# Designing a minibinder against acetyltransferase YpeA

The edge of a β-sheet offers a binder a row of backbone hydrogen bonds, but water can satisfy those groups too. A binder must also fit its side chains to the surrounding surface. On acetyltransferase YpeA, the site combines such an edge strand with a neighbouring loop and helix, where nonpolar and charged residues lie close together.

Target sequence: MSGSAAPARAGTDRPVRALPGNGRKQTGTIVLEIIDVDFDNPEHGRQVLAMLDEYASGPMGGNAPLSDHARRHLIAELARRPAAHALLARVDGEAAGVAIYLEGFSTFACRPLVNLHDLGVSPRFQGLGVGKALLSALEDRARRLGCCKITLEVLEGNAVAQGLYRKLGFEGYALDETTGRALFWQKKLAA

Starting minibinder: MRIEPEIEKREDGSWDVRFTLYKGDLELTVIVRYQNPPEITEEMYDTAMEVFKDMARRLGHLQ

The predicted pose of the binder on its target:
């Protein structure tokens, strides 16, 4: 519990479920569940949207909720894409985090890869290892797919995500010292 | 001392990795539930330890 994290909760923390004991013993149980999302399951879809909307509304997601178009169509669009997958984290049954990942392919390795497209953890569940559990589950999925690597993009200003990724062995790609680091560029295709 | 997890397949086909901390007056349990048979990893131990610290803090057992 850091000083910067404590007031970020929406005024409520998830309490530890303590049971009355025989007067001396304190007990508590937390169930952290990692689920492969079925995009055809309405409850899964609703929870995925809720987690993505919460992330989008935060500073690292642009300080605005998902567009009306995304709210209406995103889950169905993901369901139609064989390469699109998601993991959902629940704490004692309540949605706590989401990871969206996309299958890709490394031509030089001639092996699949996965790109972690979105990783969001609800502020209500910070400090419970939800992000780490999602990434550990993602790595397990990638290994089962025969992937040679997992890729991601992270904002330079997102120190929390960068810290988590570094702990789990992610690093910036550079071919060597003289050619520099890889850059991520885009070209918008406007209507 | 490292906490040894118990692994159990549930009736619905999911898998529980159960970590239990016994320390003084505390008995804390973290269950990490997966849909596939898990391999126990260092990351799982680290996750459980982080959760135990948070649970103990909320119960007033850590500063």

All structures and binding outcomes here come from predicting and scoring complexes, not from measurement.

Initially, the binder's third strand pairs with the target strand from Gln26 to Ile34, while the binder's helix lies against target Val16, Ile30 and Leu128. Each mutant is made from, and compared with, the best design so far, called the reference.

## P5G/M55L

Predicted binding is weaker for P5G/M55L. In the binder's helix, Met55 touches target Val16, Gly28, Thr29 and Ile30. The shorter, branched Leu55 gives up Gly28 and Thr29 for Leu128 as the binder moves. Position 5, in the first strand, has no consistent target partner, so any effect of glycine is probably indirect.

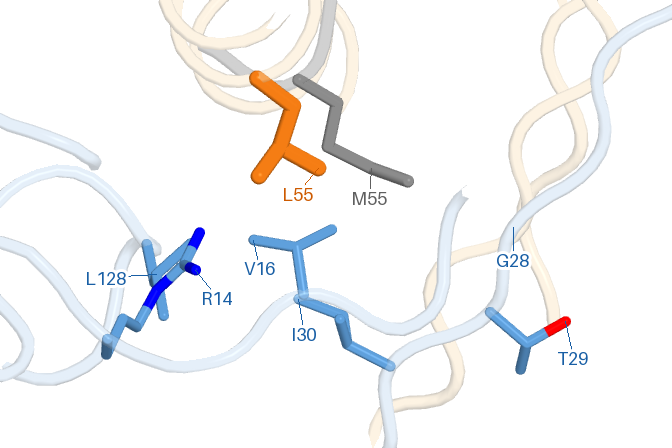
M55L, with the old side chain gray, the new one orange, and target residues including Val16, Ile30 and Leu128 blue. In every panel, a dashed line is a polar contact in that particular model; the text goes by what most predictions agree on, which may be fewer bonds.

## Q35D/L59M

Q35D/L59M has lower predicted affinity. Gln35, ending the binder's third strand, contacts target Ile35 and hydrogen-bonds to the Asp36 backbone. Asp35 loses both interactions and brings a negative charge near target Glu33 and Asp36, suggesting repulsion. The binder repositions, and Met59 gains closer contact with target Gln26 than leucine has.

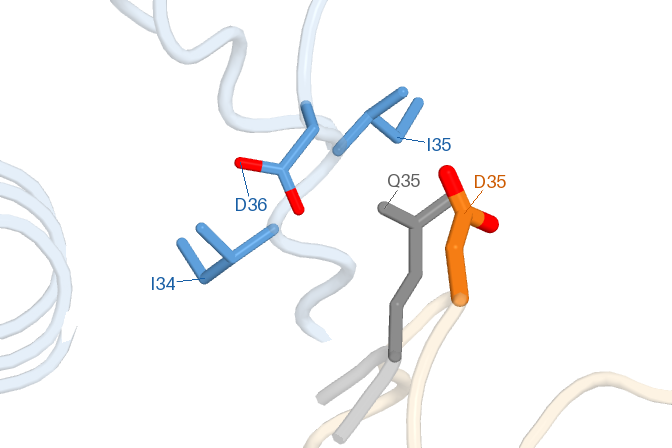
Q35D beside target Ile34, Ile35 and Asp36.

## E27H/E50I

E27H/E50I leaves predicted affinity about the same. Binder Glu27 and Glu50 form salt bridges with target Lys25 and Lys132, respectively, and both bridges disappear. His27 keeps the strand's backbone pairing and meets target Thr27, while Ile50 in the helix rests against target Leu128 and Gly129. New packing may offset the lost charge pairs. The starting design remains the reference.

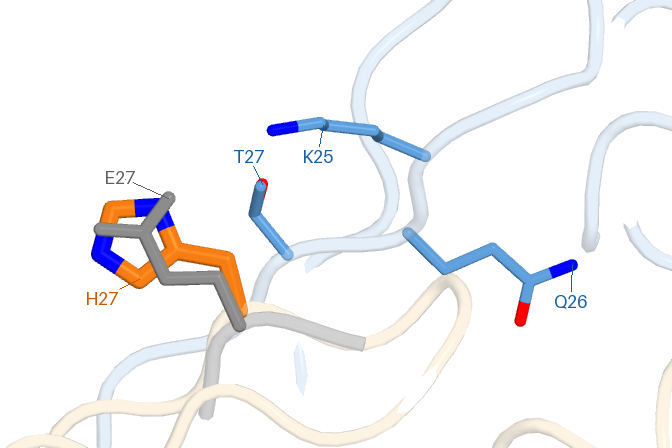
E27H with target Lys25, Gln26 and Thr27.

## D54N/M55F

D54N/M55F is predicted to bind much more tightly and becomes the reference. Phe55 retains methionine's contact with target Ile30 but exchanges Val16, Gly28 and Thr29 for Val91 and Leu128. Asn54 stays against target Leu128, now without a charge. The binder settles differently, bringing its Val32 onto target Leu32 and bonding its Gln35 backbone to target Ile34 and Arg141.

An aromatic ring plausibly fills this nonpolar patch well, and a neutral amide should be easier to shield from water than a carboxylate. The two contributions cannot be separated here.

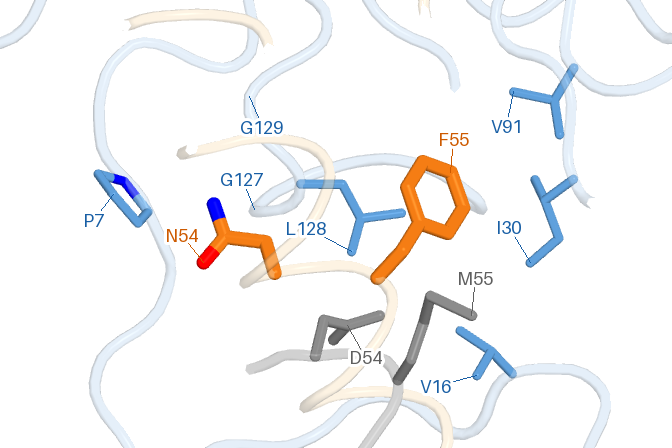
M55F and D54N among target residues including Ile30, Val91 and Leu128.

## P38V/N54H

P38V/N54H is far inferior by the score. In the binder's loop, Pro38 leans on target Arg144, whereas Val38 finds no lasting partner. His54 still touches target Leu128, but the binder moves and loses the recently gained Val32 contact and Gln35 backbone bonds. Either a more flexible loop or a bulkier residue at 54 could disturb the fit.

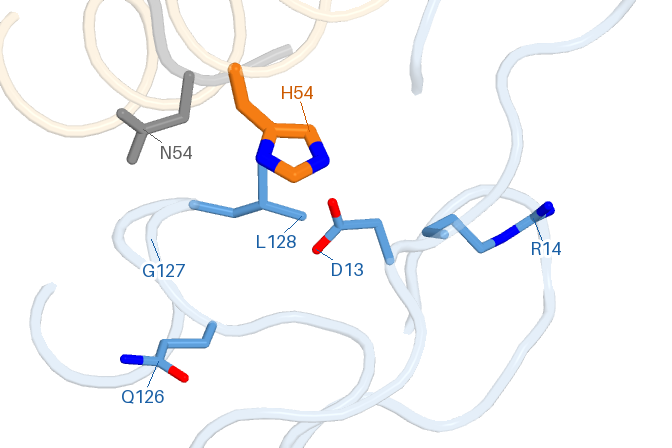
N54H near target Gln126, Gly127 and Leu128, with the old binder superimposed on the new pose.

## L28F/M44Q

Predicted affinity is higher for L28F/M44Q. On the pairing strand, Leu28 only grazes target Gly28 and Ile30, while Phe28 lies against both. Glycine has no side chain, which plausibly leaves room for the ring. In the helix, Gln44 makes looser contact with target Ser136 and Asp140 than methionine does. Binder Glu43 also reaches target Ser136, and Asn54 gains a hydrogen bond to the target Leu128 backbone.

The ring is an appealing explanation, though neither mutation is tested alone. Both join D54N/M55F in the new reference.

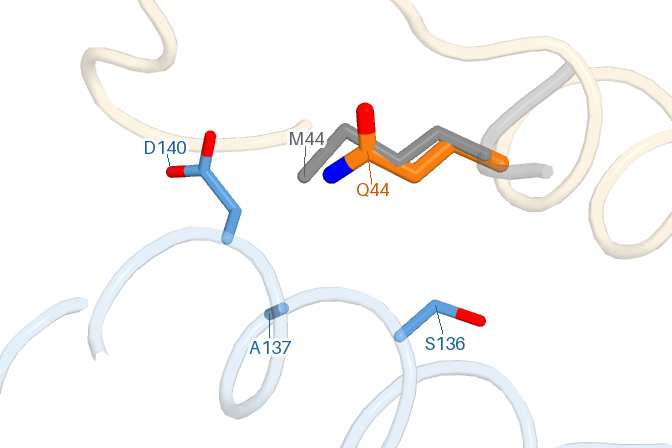
M44Q opposite target Ser136, Ala137 and Asp140.

## V51M/F55L

With V51M/F55L, predicted binding is much weaker. Leu55 keeps target Ile30 and Leu128 but does not reach Val91. One helical turn away, Met51 retains valine's contact with target Leu32 and trades Gly129 for Leu128. The binder is displaced, losing contacts at both ends of its pairing strand. This fits a need for the ring at 55, although the longer residue at 51 may contribute.

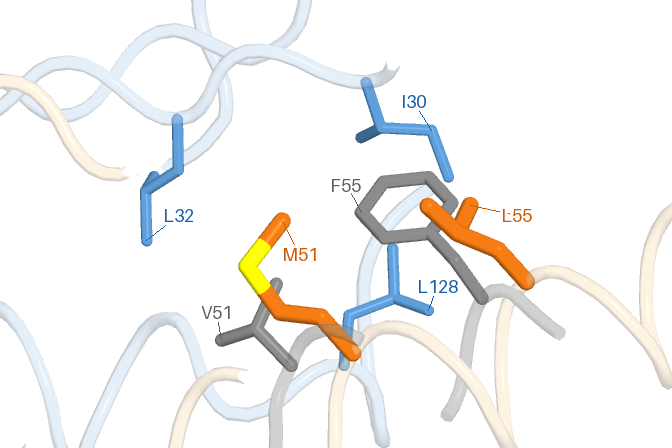
V51M and F55L with target Ile30, Leu32 and Leu128, the old binder overlaid on the new pose.

## V30W/V32W

V30W/V32W has far lower predicted affinity. Trp30 engages target Ile30 and Leu32, where valine only brushes Ile30, and position 32 switches from target Leu32 to Ala133. Farther along the strand, binder Tyr34 loses target Ile34, and Gln35 loses its backbone bonds to target Ile34 and Arg141. Two large indoles probably wedge this end of the interface apart.

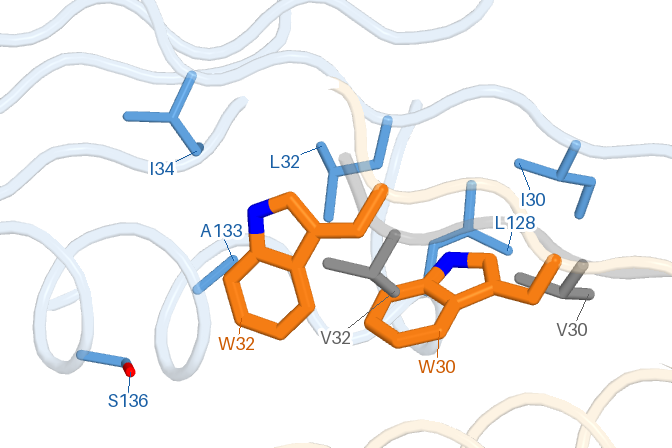
V30W and V32W amid target residues including Ile30, Leu32, Ile34 and Ala133.

## L26F/L59F

L26F/L59F is predicted to bind more weakly. Phe26, early in the pairing strand, contacts target Gln26 as leucine does. Phe59 in the helix firms up a marginal contact with target Ile30, and binder Glu27 gains target Thr27. These contacts do not explain the decline.

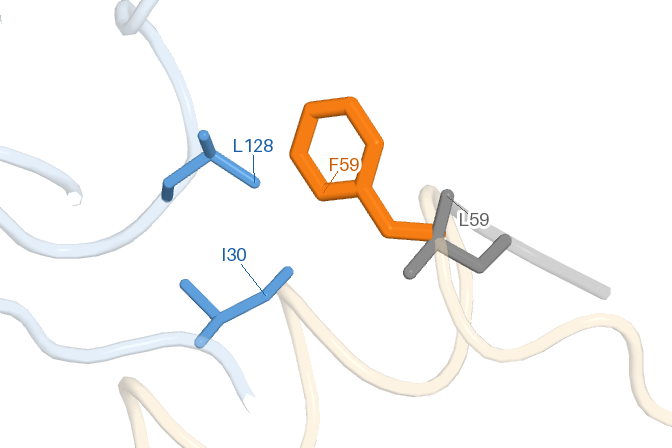
L59F near target Ile30 and Leu128.

## Q35L/E43L

Q35L/E43L is about level by the score and is not carried forward. Leu35 cannot make glutamine's side-chain hydrogen bond to target Asp36, but keeps its own backbone bonds and the contact with target Ile35. In the helix, Leu43 removes a negative charge near target Glu139 and touches Leu168 as well as Ser136. The gains and losses may cancel, or each may be small.

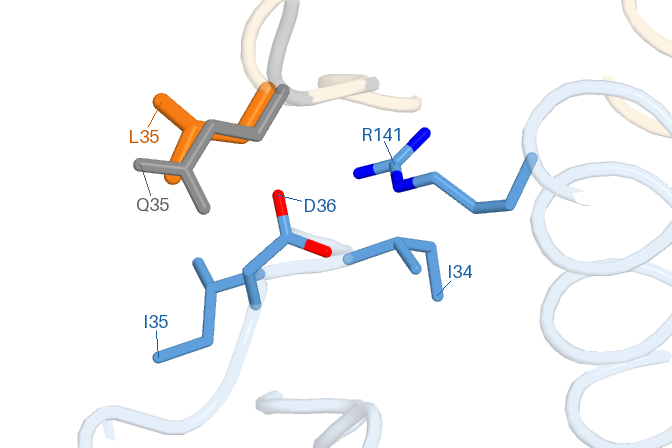
Q35L with target Ile34, Ile35, Asp36 and Arg141.

## Q35H/L59Q

Predicted binding is essentially unchanged by Q35H/L59Q, so the reference stays. His35 remains against target Ile35 and hydrogen-bonds to Glu33, while the bonds to target Ile34 and Asp36 lapse. Gln59, like leucine, only skims target Ile30. Position 35 thus accepts glutamine, leucine and histidine, supporting the inference that aspartate's charge is unwelcome there.

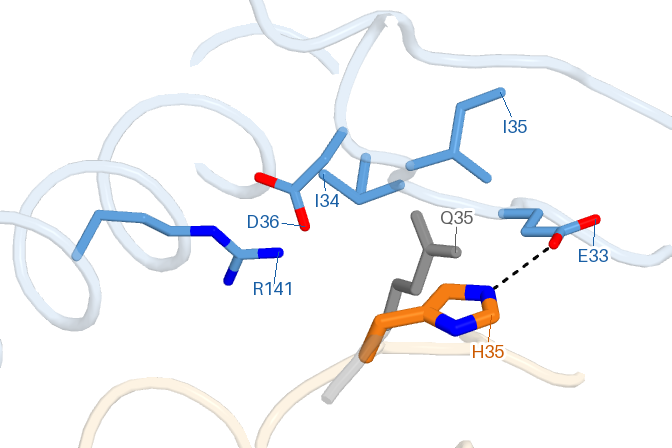
Q35H alongside target Glu33, Ile34, Ile35, Asp36 and Arg141.

## L26A/V30N

L26A/V30N is inferior by the score. Ala26 gives up most of leucine's contact with target Gln26, and binder Phe28 comes away from target Gly28. Asn30 adds a hydrogen bond to the backbone of target Ile30, a residue that valine scarcely reaches. That bond may not repay the cost of removing water from an amide in nonpolar surroundings.

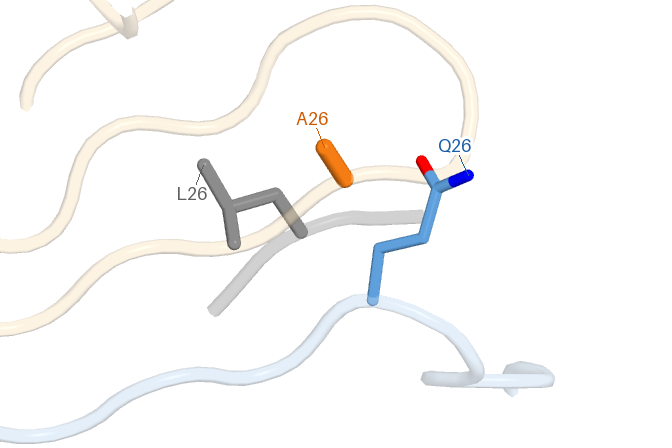
L26A next to target Gln26.

## R33S/P38Y

R33S/P38Y gives similar predicted affinity and is not retained. Ser33 loses arginine's contact with target Val31 but still touches Glu33 and preserves the backbone bonds to Leu32 and Ile34. In the loop, Tyr38 keeps proline's partner, target Arg144, and adds Arg143 and a backbone bond to Asp140. Position 33 may work mainly through its backbone, unless the loop's gains mask a loss.

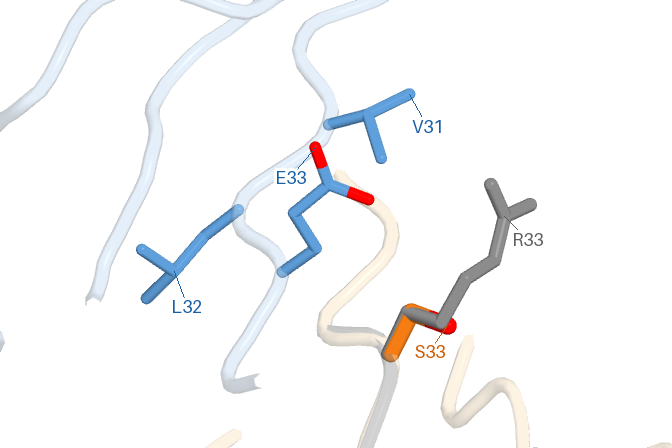
R33S across from target Val31, Leu32 and Glu33.

## L26G/V51I

L26G/V51I is predicted to bind about as tightly as the reference, which stays in place. Ile51 meets target Leu32 and Gly129 just as valine does, consistent with their similar β-branched shapes. Gly26 has little contact with target Gln26, and its neighbours Asp25 and Glu27 lose a backbone bond and a salt bridge, respectively. This end of the binder's strand appears to tolerate some loosening.

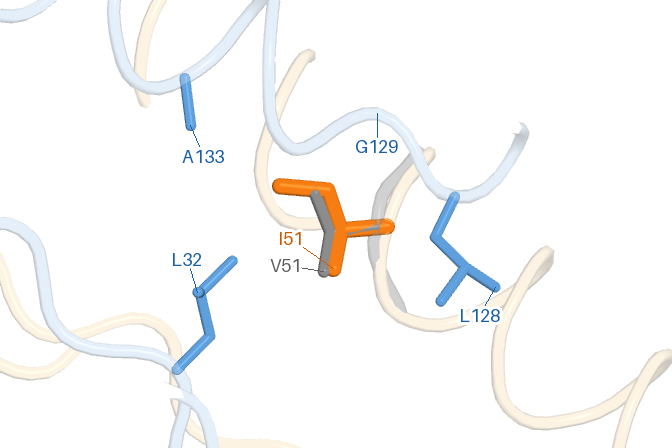
V51I with target Leu32, Leu128, Gly129 and Ala133.

## R33H/N36I

Predicted affinity is much lower for R33H/N36I. His33 loses target Val31 and keeps the backbone pairing, much as serine does. In the following loop, Ile36 touches target Asp140 but lacks the backbone bond from Asn36 to target Arg144, and binder Pro38 loses Arg144 too. The loop mutation is the likelier cause, although it is not isolated.

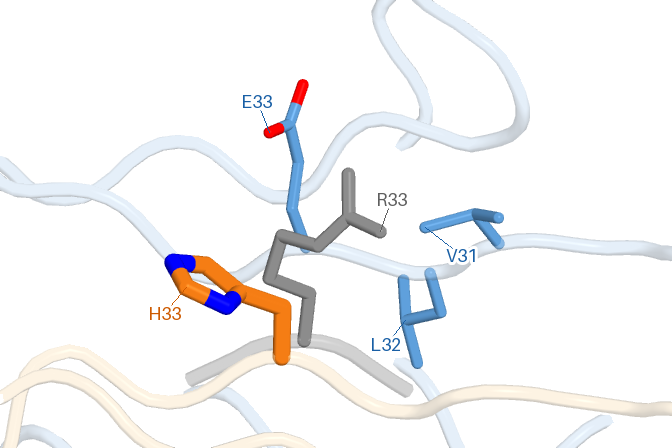
R33H facing target Val31, Leu32 and Glu33.

## Y34H/N54P

Y34H/N54P is predicted to bind far more weakly. Binder Tyr34 rests on target Ile34, while the smaller His34 holds no persistent contact, and neighbouring Val32 and Gln35 lose interactions as well. Pro54 still touches target Leu128 but cannot donate asparagine's hydrogen bond. Proline also tends to distort helices, so both mutations are plausible causes.

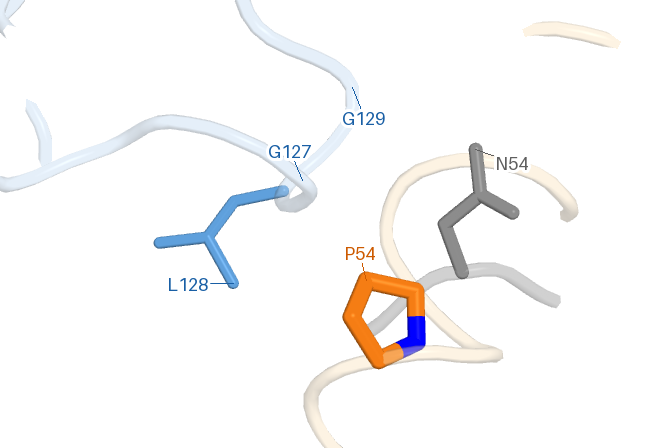
N54P beside target Gly127, Leu128 and Gly129.

## L26A/E27Q

L26A/E27Q is comparable by the score and does not replace the reference. Ala26 makes only glancing contacts. Gln27 loses the salt bridge to target Lys25, and its backbone partners change from target Gln26 and Gly28 to Lys25 and Thr27. Because L26A is tolerated here, V30N becomes the likelier source of the decline in L26A/V30N.

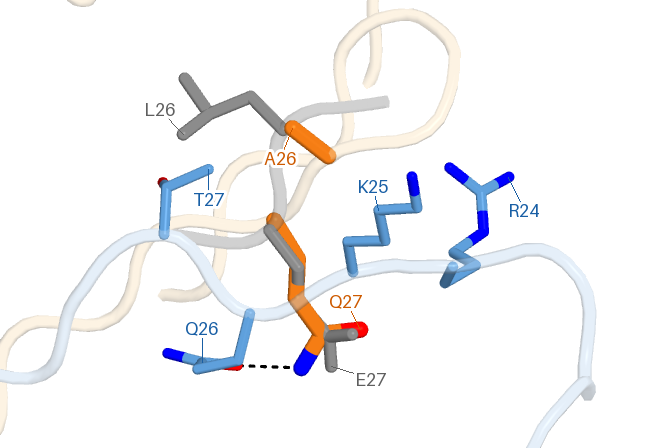
L26A and E27Q with target Arg24 through Thr27, the old binder superimposed on the new pose.

## I31Y/F55E

For I31Y/F55E, predicted binding is far weaker. On the strand, Tyr31 preserves isoleucine's backbone bonds and contact with target Val31. It also reaches target Thr29, which binder Thr29 no longer covers. Glu55 loses target Val91 and places a carboxylate against Ile30 and Leu128. A charge in this nonpolar patch is probably costly, though an effect of Tyr31 cannot be excluded.

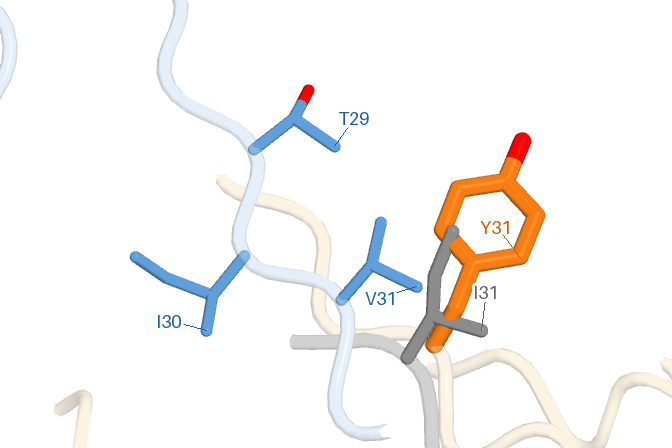
I31Y with target Thr29, Ile30 and Val31.

## The resulting design and the target's preferences

The best design overall is L28F/M44Q/D54N/M55F, whose predicted affinity is far higher than that of the starting minibinder. Its interface is modelled with confidence.

Final sequence: MRIEPEIEKREDGSWDVRFTLYKGDLEFTVIVRYQNPPEITEEQYDTAMEVFKNFARRLGHLQ

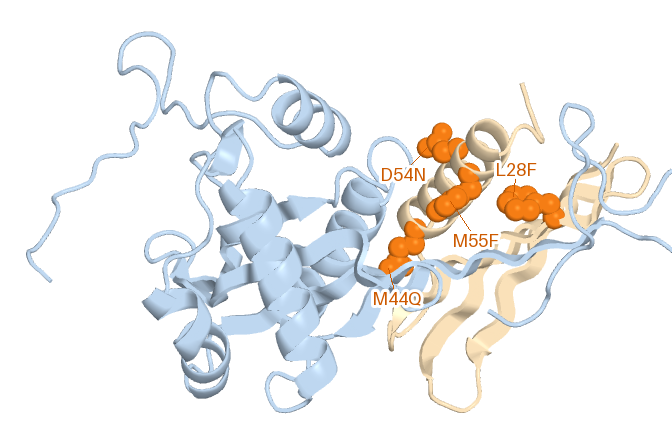
The whole final complex, with the target pale blue, the binder pale orange, and side chains that differ from the start as orange spheres.

The predictions favor a binder whose residues 25 to 35 pair, backbone to backbone, with target Gln26 to Ile34, with nonpolar packing alongside. The strongest side-chain evidence is for phenylalanine at binder position 55, against target Ile30, Val91 and Leu128, although every mutation is tested with a partner. The favored arrangement also has a neutral hydrogen-bond donor, Asn54, at the target Leu128 backbone, and the rings of Phe28 and Tyr34 over the target strand. Compact nonpolar residues at binder positions 30, 32 and 51 suit the space near target Ile30 and Leu32, and the binder's loop at 36 to 38 is best kept in touch with target Arg144.

Binder positions 26 and 27 allow more variation, as does 35 with uncharged residues. The predictions argue against leucine or glutamate at 55, aspartate at 35, proline at 54, asparagine at 30 and paired tryptophans at 30 and 32. They also disfavor changes that loosen the strand around binder positions 32 to 35, even when new contacts appear elsewhere.